# Nanobody mutants against a Lachnospiraceae PqqD family protein

Target, a PqqD family protein from Lachnospiraceae: MGRKKEKKENYLDYVFMKNPAYAWKEKEDGLVCLIIEWKGFYHWLAQKVFHRPKQSEIAMDALGSFVWKQLDGKRDMHEVAELVKQEFGEKADPVYERLIKFVEIMRDNKFVLLKEERKDA

Starting nanobody, numbered sequentially along the chain: QVQLVESGGALVQPGGSLRLSCAASGFSIRNAGLRWYRQAPGKEREWVAGMLRNTGRTSYEDSVKGRFTISRDDARNTVYLQMNSLKPEDTAVYYCNVLTDRRYWGQGTQVTVSS

Modelled complex:
Amino acid sequence: MGRKKEKKENYLDYVFMKNPAYAWKEKEDGLVCLIIEWKGFYHWLAQKVFHRPKQSEIAMDALGSFVWKQLDGKRDMHEVAELVKQEFGEKADPVYERLIKFVEIMRDNKFVLLKEERKDA
Amino acid sequence: QVQLVESGGALVQPGGSLRLSCAASGFSIRNAGLRWYRQAPGKEREWVAGMLRNTGRTSYEDSVKGRFTISRDDARNTVYLQMNSLKPEDTAVYYCNVLTDRRYWGQGTQVTVSS
Repeated sequence: MGRKKEKKENYLDYVFMKNPAYAWKEKEDGLVCLIIEWKGFYHWLAQKVFHRPKQSEIAMDALGSFVWKQLDGKRDMHEVAELVKQEFGEKADPVYERLIKFVEIMRDNKFVLLKEERKDA
Repeated sequence: QVQLVESGGALVQPGGSLRLSCAASGFSIRNAGLRWYRQAPGKEREWVAGMLRNTGRTSYEDSVKGRFTISRDDARNTVYLQMNSLKPEDTAVYYCNVLTDRRYWGQGTQVTVSS
């Protein structure tokens, strides 16, 4: 099985969308933070007894913030990669490896979702 | 009905040129990501060329840079691939792909580069 090559080329055809279950905000410096709300009795107890916050924030760096904003359920990863090259130039190299790694992490954590692809209507 | 139809594939000698066309019907290529892929016998389909929907900036797989040019004619709702300096390694079925909110594939057109 040619999994490694197929995995890379298939990945660039993927379209991702932000998971609507997670709020996010853009800070004044243009960087993105994901907002994770802690829910349930166990987490309620941690908040009341141990004074833990009701939510956590995950901050992104400049590259991650830019990529996050491009994940709109319409652009595929080929398009996102070209936009990253335009925005960051050589500073984003190696673009494809970094982009795929970032998006894989986000997908594994369910922060982004792979949009179901349909062939011809 | 919605479809993409490729045409222009042919048998050519090494060093020759071809222009592939991809006519869209039932939807507009305006504001869409435009792509060409190819698949050689026994190999996986690979991306060849693309054009960004917003800026029209083009990009190419390394082995075709300088030889292939993707272009568009919005009035004819058609995508093109100009292929120059063709090599035997370019032999494949070439597929047009248009990405709007959905991904549309053509049926492919055969390009054969052989003596």

All structures and binding effects here are inferred by computation, not measured.

## Mutant 1: p.Arg53Tyr

Problem: Binder Arg53, in CDR2, forms a salt bridge with target Glu79 and a hydrogen bond to the backbone of target Lys74. Is predicted binding preserved with p.Arg53Tyr?

Solution: No, it is reduced, and the starting design remains the current lead. The mutant cannot be placed reliably on the target. Tyrosine gives up the charge that pairs with Glu79, and in this design it apparently offers too little in return.

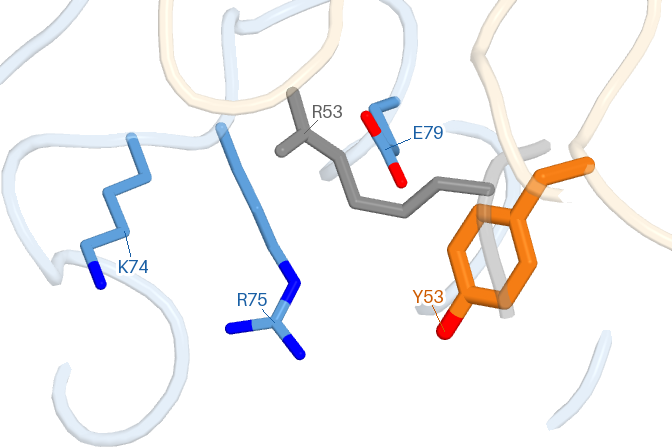
Close-up of p.Arg53Tyr with target Lys74, Arg75 and Glu79, showing the old side chain in gray, the new in orange and target residues in blue. Only one of the repeated predictions is pictured each time, with dashes for its possible hydrogen bonds; the description keeps to bonds found in a majority of the models.

## Mutant 2: p.Arg35Lys

Problem: Binder Arg35, in CDR1, forms salt bridges with target Asp76 and Glu79 and rests against the latter. Should p.Arg35Lys be considered a gain-of-binding swap?

Solution: Yes, it gains predicted binding and becomes the current lead. Lys35 keeps the bridge to Asp76, exchanges Glu79 for target Asp13 and touches target His78. Binder Arg103 also settles against target Glu117. Lysine's compact charged tip may fit this acidic pocket more easily than arginine's broad guanidinium group.

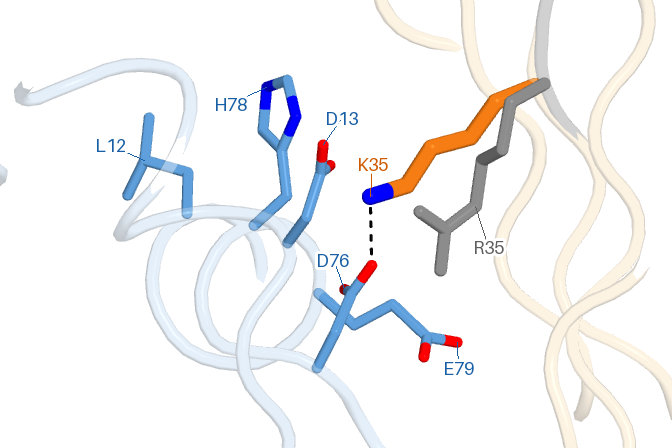
Close-up of p.Arg35Lys with target Leu12, Asp13, Asp76, His78 and Glu79.

## Mutant 3: p.Arg103Ser

Problem: Binder Arg103, in CDR3, forms salt bridges with target Asp76 and Glu117, lies against Asp13 and Glu117, and hydrogen-bonds to the Asp13 backbone. Would p.Arg103Ser bind better or worse than the current lead?

Solution: Far worse, by prediction, so the swap is dropped. No dependable binding arrangement emerges. Serine is short and neutral, so it probably cannot link these acidic residues.

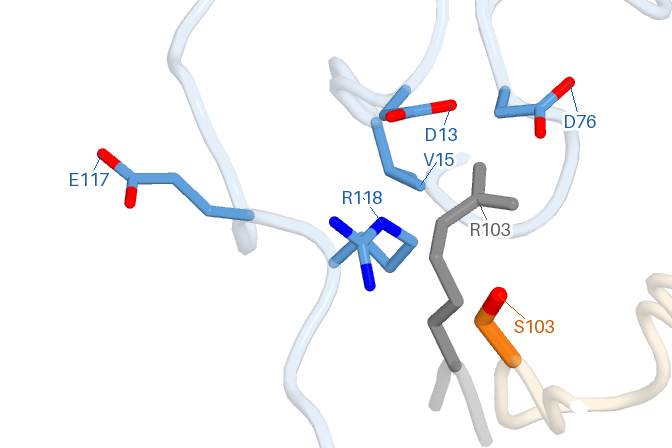
Close-up of p.Arg103Ser with target Asp13, Val15, Asp76, Glu117 and Arg118.

## Mutant 4: p.Tyr104Asn

Problem: Binder Tyr104, in CDR3, makes no lasting contact with the target. Is p.Tyr104Asn likely to hurt the interaction?

Solution: Yes, it is predicted to hurt badly and is not kept. The mutant's position on the target is uncertain. Contacts do not explain the loss, though the aromatic ring may support the CDR3 loop and so help aim neighboring Arg103.

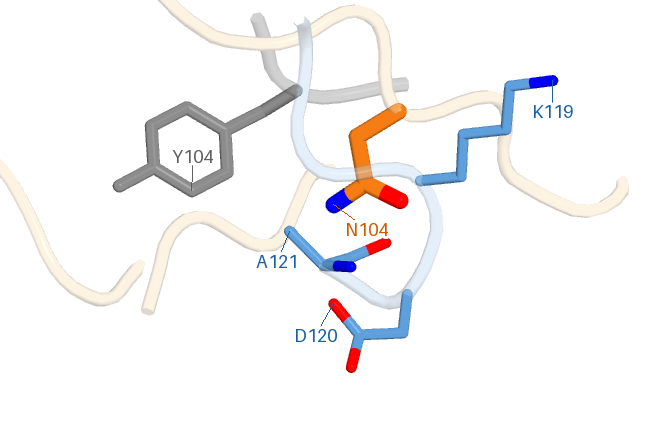
Close-up of p.Tyr104Asn, laid onto the earlier design's pose, with target Lys119, Asp120 and Ala121.

## Mutant 5: p.Arg103His

Problem: Binder Arg103 connects CDR3 to target Asp13, Asp76 and Glu117. Does modelled binding survive p.Arg103His?

Solution: No, it falls sharply, and Arg103 stays. The mutant has no trustworthy docked position. Histidine can form hydrogen bonds, but it is shorter than arginine and mostly uncharged at neutral pH, which likely costs the salt bridges.

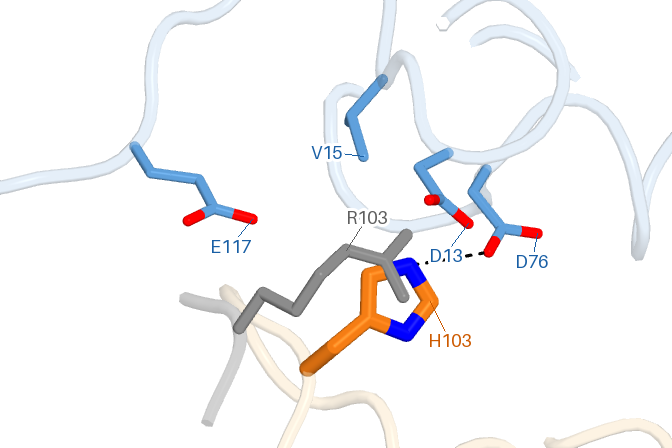
Close-up of p.Arg103His with target Asp13, Val15, Asp76 and Glu117.

## Mutant 6: p.Ser59Arg

Problem: Binder Ser59, in CDR2, sits against Glu82 on a target helix. Does p.Ser59Arg count as a gain-of-binding swap?

Solution: No, it loses predicted binding and is set aside. No reliable complex emerges. A positive charge beside a glutamate looks attractive, but arginine may be too bulky for a spot that serine fills.

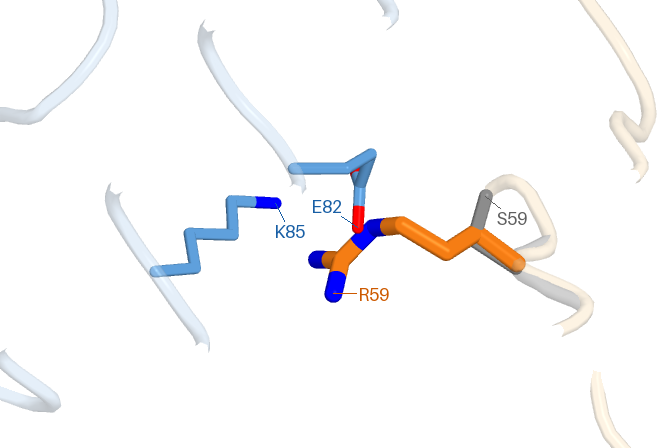
Close-up of p.Ser59Arg, laid onto the earlier design's pose, with target Glu82 and Lys85.

## Mutant 7: p.Arg53Phe

Problem: In the current lead, binder Arg53 leans on target Lys74, hydrogen-bonds to its backbone and pairs with target Glu79. Would p.Arg53Phe bind more or less strongly?

Solution: Much less strongly, by prediction, so the current lead stands. The mutant's placement is unresolved. A phenyl ring can supply neither the salt bridge nor the side-chain hydrogen bond, and it seems to find no substitute here.

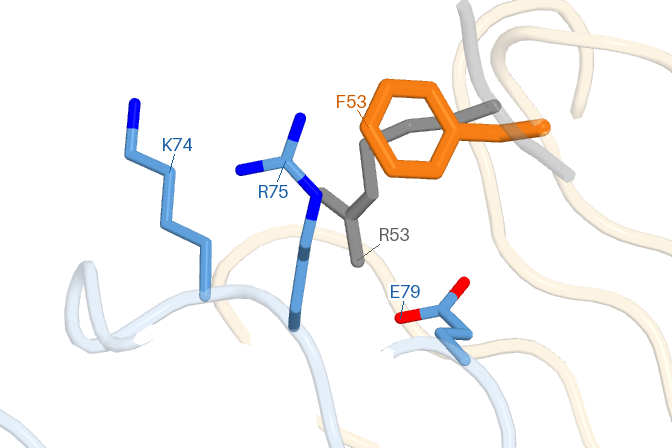
Close-up of p.Arg53Phe with target Lys74, Arg75 and Glu79.

## Mutant 8: p.Arg53Leu

Problem: Binder Arg53 spans target Lys74 and Glu79. Is p.Arg53Leu likely to weaken the interaction?

Solution: Yes, a large loss is predicted, and the swap is discarded. Again there is no credible docking. Leucine, like phenylalanine, is wholly nonpolar and probably a poor match for this charged patch.

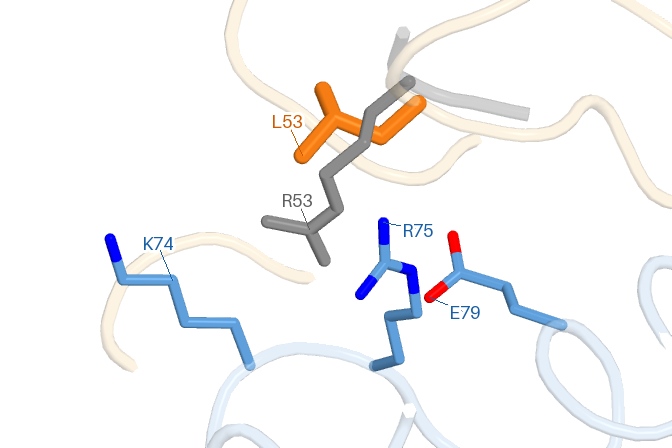
Close-up of p.Arg53Leu with target Lys74, Arg75 and Glu79.

## Mutant 9: p.Leu99Phe

Problem: Binder Leu99, in CDR3, nestles against target Val15 and Asp76. Is predicted binding preserved with p.Leu99Phe?

Solution: Yes, essentially preserved, but with no clear gain Leu99 stays. Phe99 touches the same residues while other contacts rearrange. Binder Trp47 moves from target His78 to Leu12, and binder Ser59 hydrogen-bonds to His78. Binder Arg57 leaves target Gln86 for a salt bridge with Glu82, and binder Arg53 loses its bond to the Lys74 backbone. The gains and losses appear to cancel.

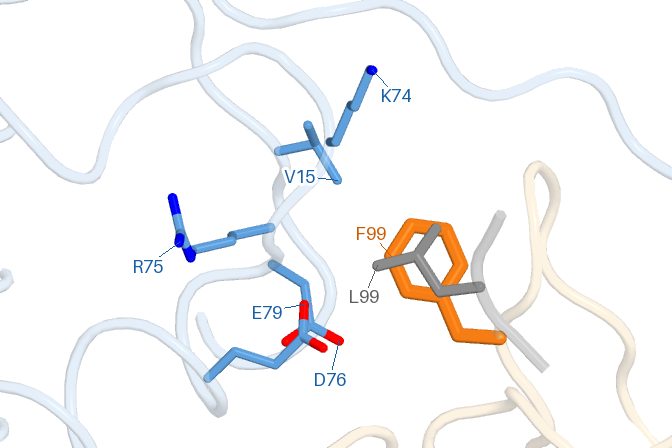
Close-up of p.Leu99Phe with target Val15, Lys74, Arg75, Asp76 and Glu79.

## Mutant 10: p.Asp101Glu

Problem: Binder Asp101, in CDR3, makes a backbone hydrogen bond to target Lys115. Should p.Asp101Glu be considered a gain-of-binding swap?

Solution: No, it is predicted to be neutral and is not adopted. Glu101 has no persistent target contact, and binder Arg103 no longer lies against target Glu117. The unchanged result suggests that these particular contacts contribute little.

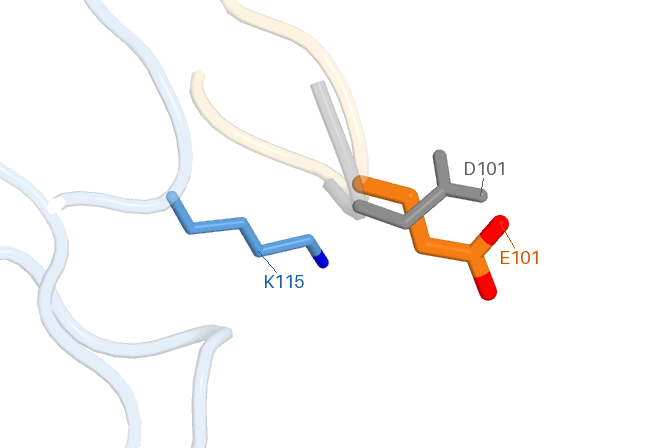
Close-up of p.Asp101Glu with target Lys115.

## Mutant 11: p.Leu52Ile

Problem: Binder Leu52, in CDR2, rests on target Glu79 and Glu82 in the current lead. Would p.Leu52Ile bind better or worse?

Solution: Better, by prediction, and it joins Lys35 in the current lead. Ile52 keeps those contacts and reaches target Leu83, while binder Arg57 closes on Glu82 and forms a salt bridge. Isoleucine branches nearer the backbone, which may seat CDR2 more snugly on this helix.

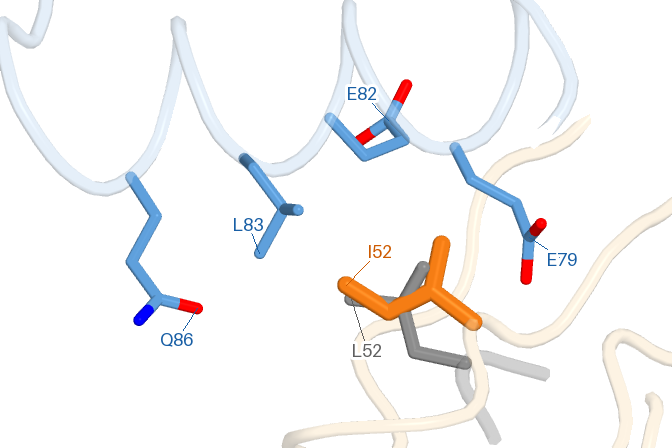
Close-up of p.Leu52Ile with target Glu79, Glu82, Leu83 and Gln86.

## Mutant 12: p.Arg103Asn

Problem: In the current lead, binder Arg103 still engages target Asp13, Asp76 and Glu117. Is p.Arg103Asn likely to harm the interaction?

Solution: Yes, severely in the prediction, and Arg103 remains. The complex cannot be modelled with confidence. Asparagine's amide can donate hydrogen bonds, but polarity without reach or positive charge seems insufficient.

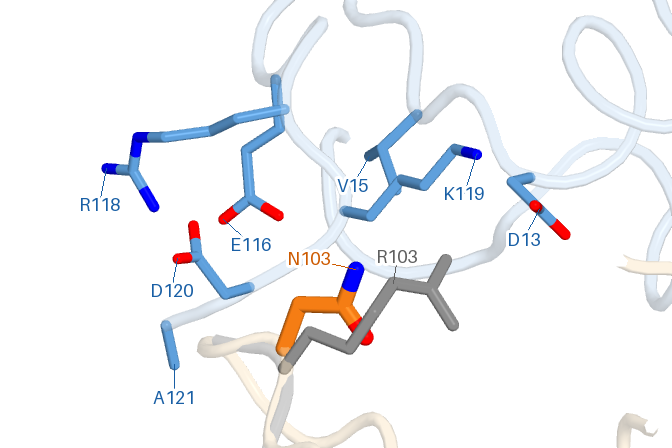
Close-up of p.Arg103Asn with target Asp13, Val15, Glu116, Arg118, Lys119, Asp120 and Ala121.

## Mutant 13: p.Arg103Val

Problem: Besides its salt bridges and hydrogen bond, binder Arg103 lies along target Asp13 and Glu117. Does computed binding hold up with p.Arg103Val?

Solution: No, it drops steeply, and the swap is rejected. No convincing pose is found. Valine offers only a small hydrophobic surface. Together with serine, histidine and asparagine, it points to a need for a long, positively charged side chain here.

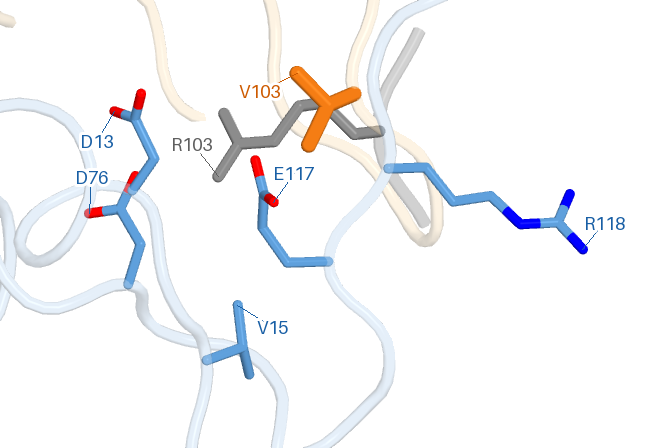
Close-up of p.Arg103Val with target Asp13, Val15, Asp76, Glu117 and Arg118.

## Mutant 14: p.Ser59Val

Problem: Binder Ser59 touches target Glu82. Is p.Ser59Val a gain-of-binding swap?

Solution: No, it loses predicted binding, so Ser59 stays. Val59 still meets Glu82, but binder Arg57 no longer presses against that glutamate. Both replacements tried are larger than serine, which suggests limited room.

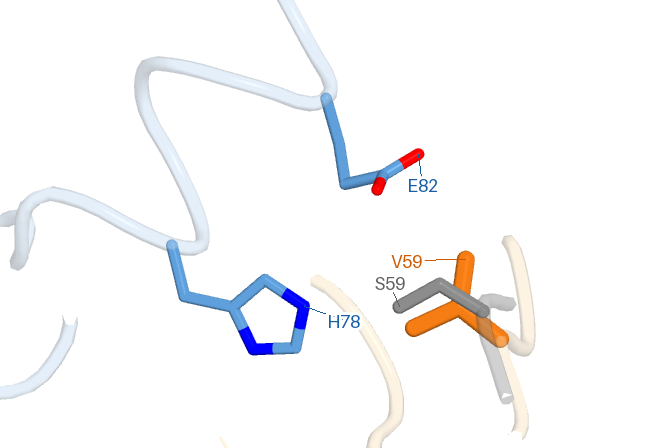
Close-up of p.Ser59Val with target His78 and Glu82.

## Mutant 15: p.Arg57Trp

Problem: Binder Arg57, in CDR2, lies across target Glu82 and Gln86 and forms a salt bridge with Glu82. Would p.Arg57Trp bind better or worse than the current lead?

Solution: Worse, by prediction, and it is not carried forward. Trp57 keeps contact with Gln86 but loses Glu82 entirely. The neutral indole ring apparently cannot make up for the lost charge pairing.

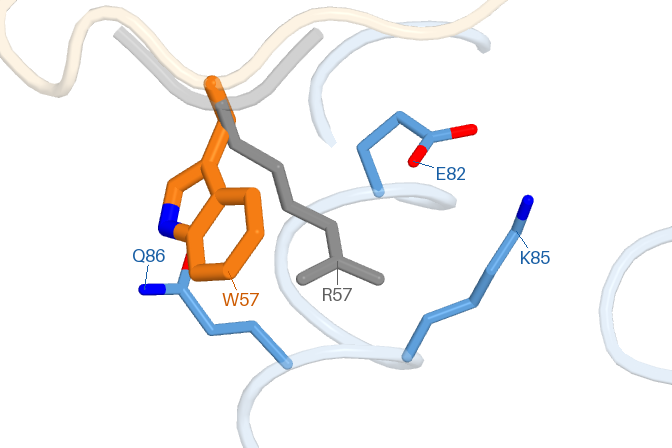
Close-up of p.Arg57Trp with target Glu82, Lys85 and Gln86.

## Mutant 16: p.Arg53Tyr

Problem: Binder Arg53 pairs with target Glu79 and hydrogen-bonds to the Lys74 backbone in the current lead, which carries Lys35 and Ile52. Is p.Arg53Tyr likely to hurt the interaction in this design?

Solution: No, it is predicted to help, and this mutant becomes the current lead. The nanobody shifts on the target. Tyr53 lies against target Lys74 and Arg75, with backbone hydrogen bonds to Arg75 and Glu79. Binder Thr55 reaches target Leu83, while binder Arg57 and the Thr58 backbone hydrogen-bond to target Gln86. In exchange, binder Lys35 loses target Asp13 and His78, and framework Tyr37 loses its hydrogen bond to Asp13.

An aromatic ring can sit well against long basic side chains, yet this same swap lowers predicted binding in the starting design. Lys35, Ile52 or both presumably make the shifted fit accessible. Phenylalanine is tried only without Ile52, so the role of the tyrosine hydroxyl remains open.

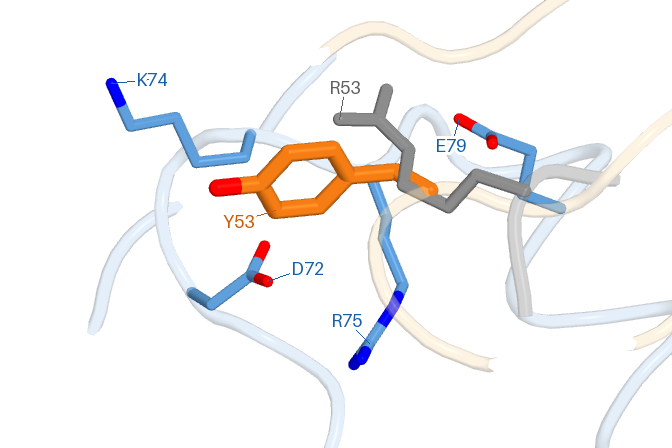
Close-up of p.Arg53Tyr with target Asp72, Lys74, Arg75 and Glu79.

## Mutant 17: p.Asn54Leu

Problem: Binder Asn54, in CDR2, only grazes target Arg75. Is predicted binding preserved with p.Asn54Leu?

Solution: No, it is greatly reduced, and Asn54 stays. The mutant has no well-defined position on the target. So faint a contact does not explain the loss. Asparagine often stabilizes tight turns, so leucine may distort the loop that presents Tyr53.

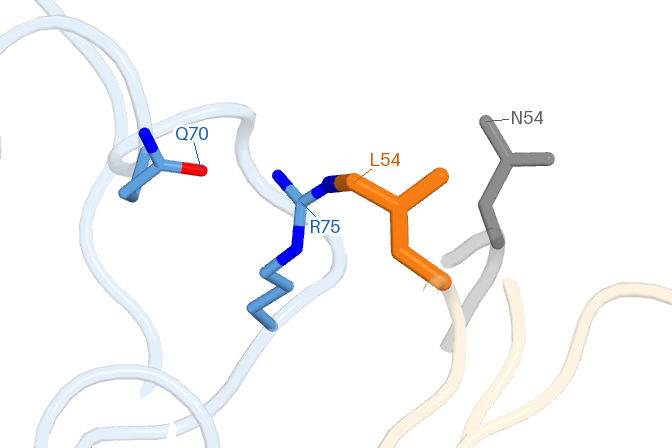
Close-up of p.Asn54Leu with target Gln70 and Arg75.

## The resulting design

The best design is mutant 16, which combines p.Arg35Lys, p.Leu52Ile and p.Arg53Tyr. Its predicted binding is far better than the starting design's, though the modelled interface is only moderately confident.

Final nanobody: QVQLVESGGALVQPGGSLRLSCAASGFSIRNAGLKWYRQAPGKEREWVAGMIYNTGRTSYEDSVKGRFTISRDDARNTVYLQMNSLKPEDTAVYYCNVLTDRRYWGQGTQVTVSS

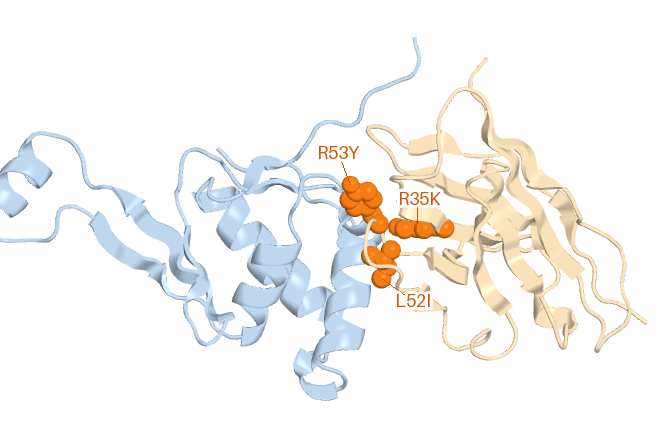
The whole final complex, with the target in pale blue, the binder in pale orange and side chains that differ from the start as orange spheres.

## What the target wants

The predictions favor positive charge facing the target's acidic cluster. Binder Arg103 links target Asp13, Asp76 and Glu117, and every shorter, neutral replacement tried fares far worse. At binder position 35, lysine is preferred to arginine for pairing with Asp76. Beside them, position 99 accepts leucine or phenylalanine.

Along the target helix from His78 to Gln86, the predictions favor a close fit from CDR2, supported by framework Trp47: branched, hydrophobic Ile52 against Glu79 and Leu83, small Ser59 beside Glu82, and long, polar Arg57 reaching Gln86. Position 53 favors tyrosine against target Lys74 and Arg75, but only in the design that already has Lys35 and Ile52.

At the rim, binder Asp101 and Arg102 pair with target Arg118 and Asp120, respectively. Like charges remain close between binder Glu44 and target Glu9, and between binder Arg102 and target Arg118, but relieving them is untested.

The predictions argue against removing the charge at binder position 103, enlarging 59, placing tryptophan at 57 or putting wholly nonpolar residues at 53. They also favor keeping Asn54 and Tyr104, which hardly touch the target but may hold the binding loops in shape.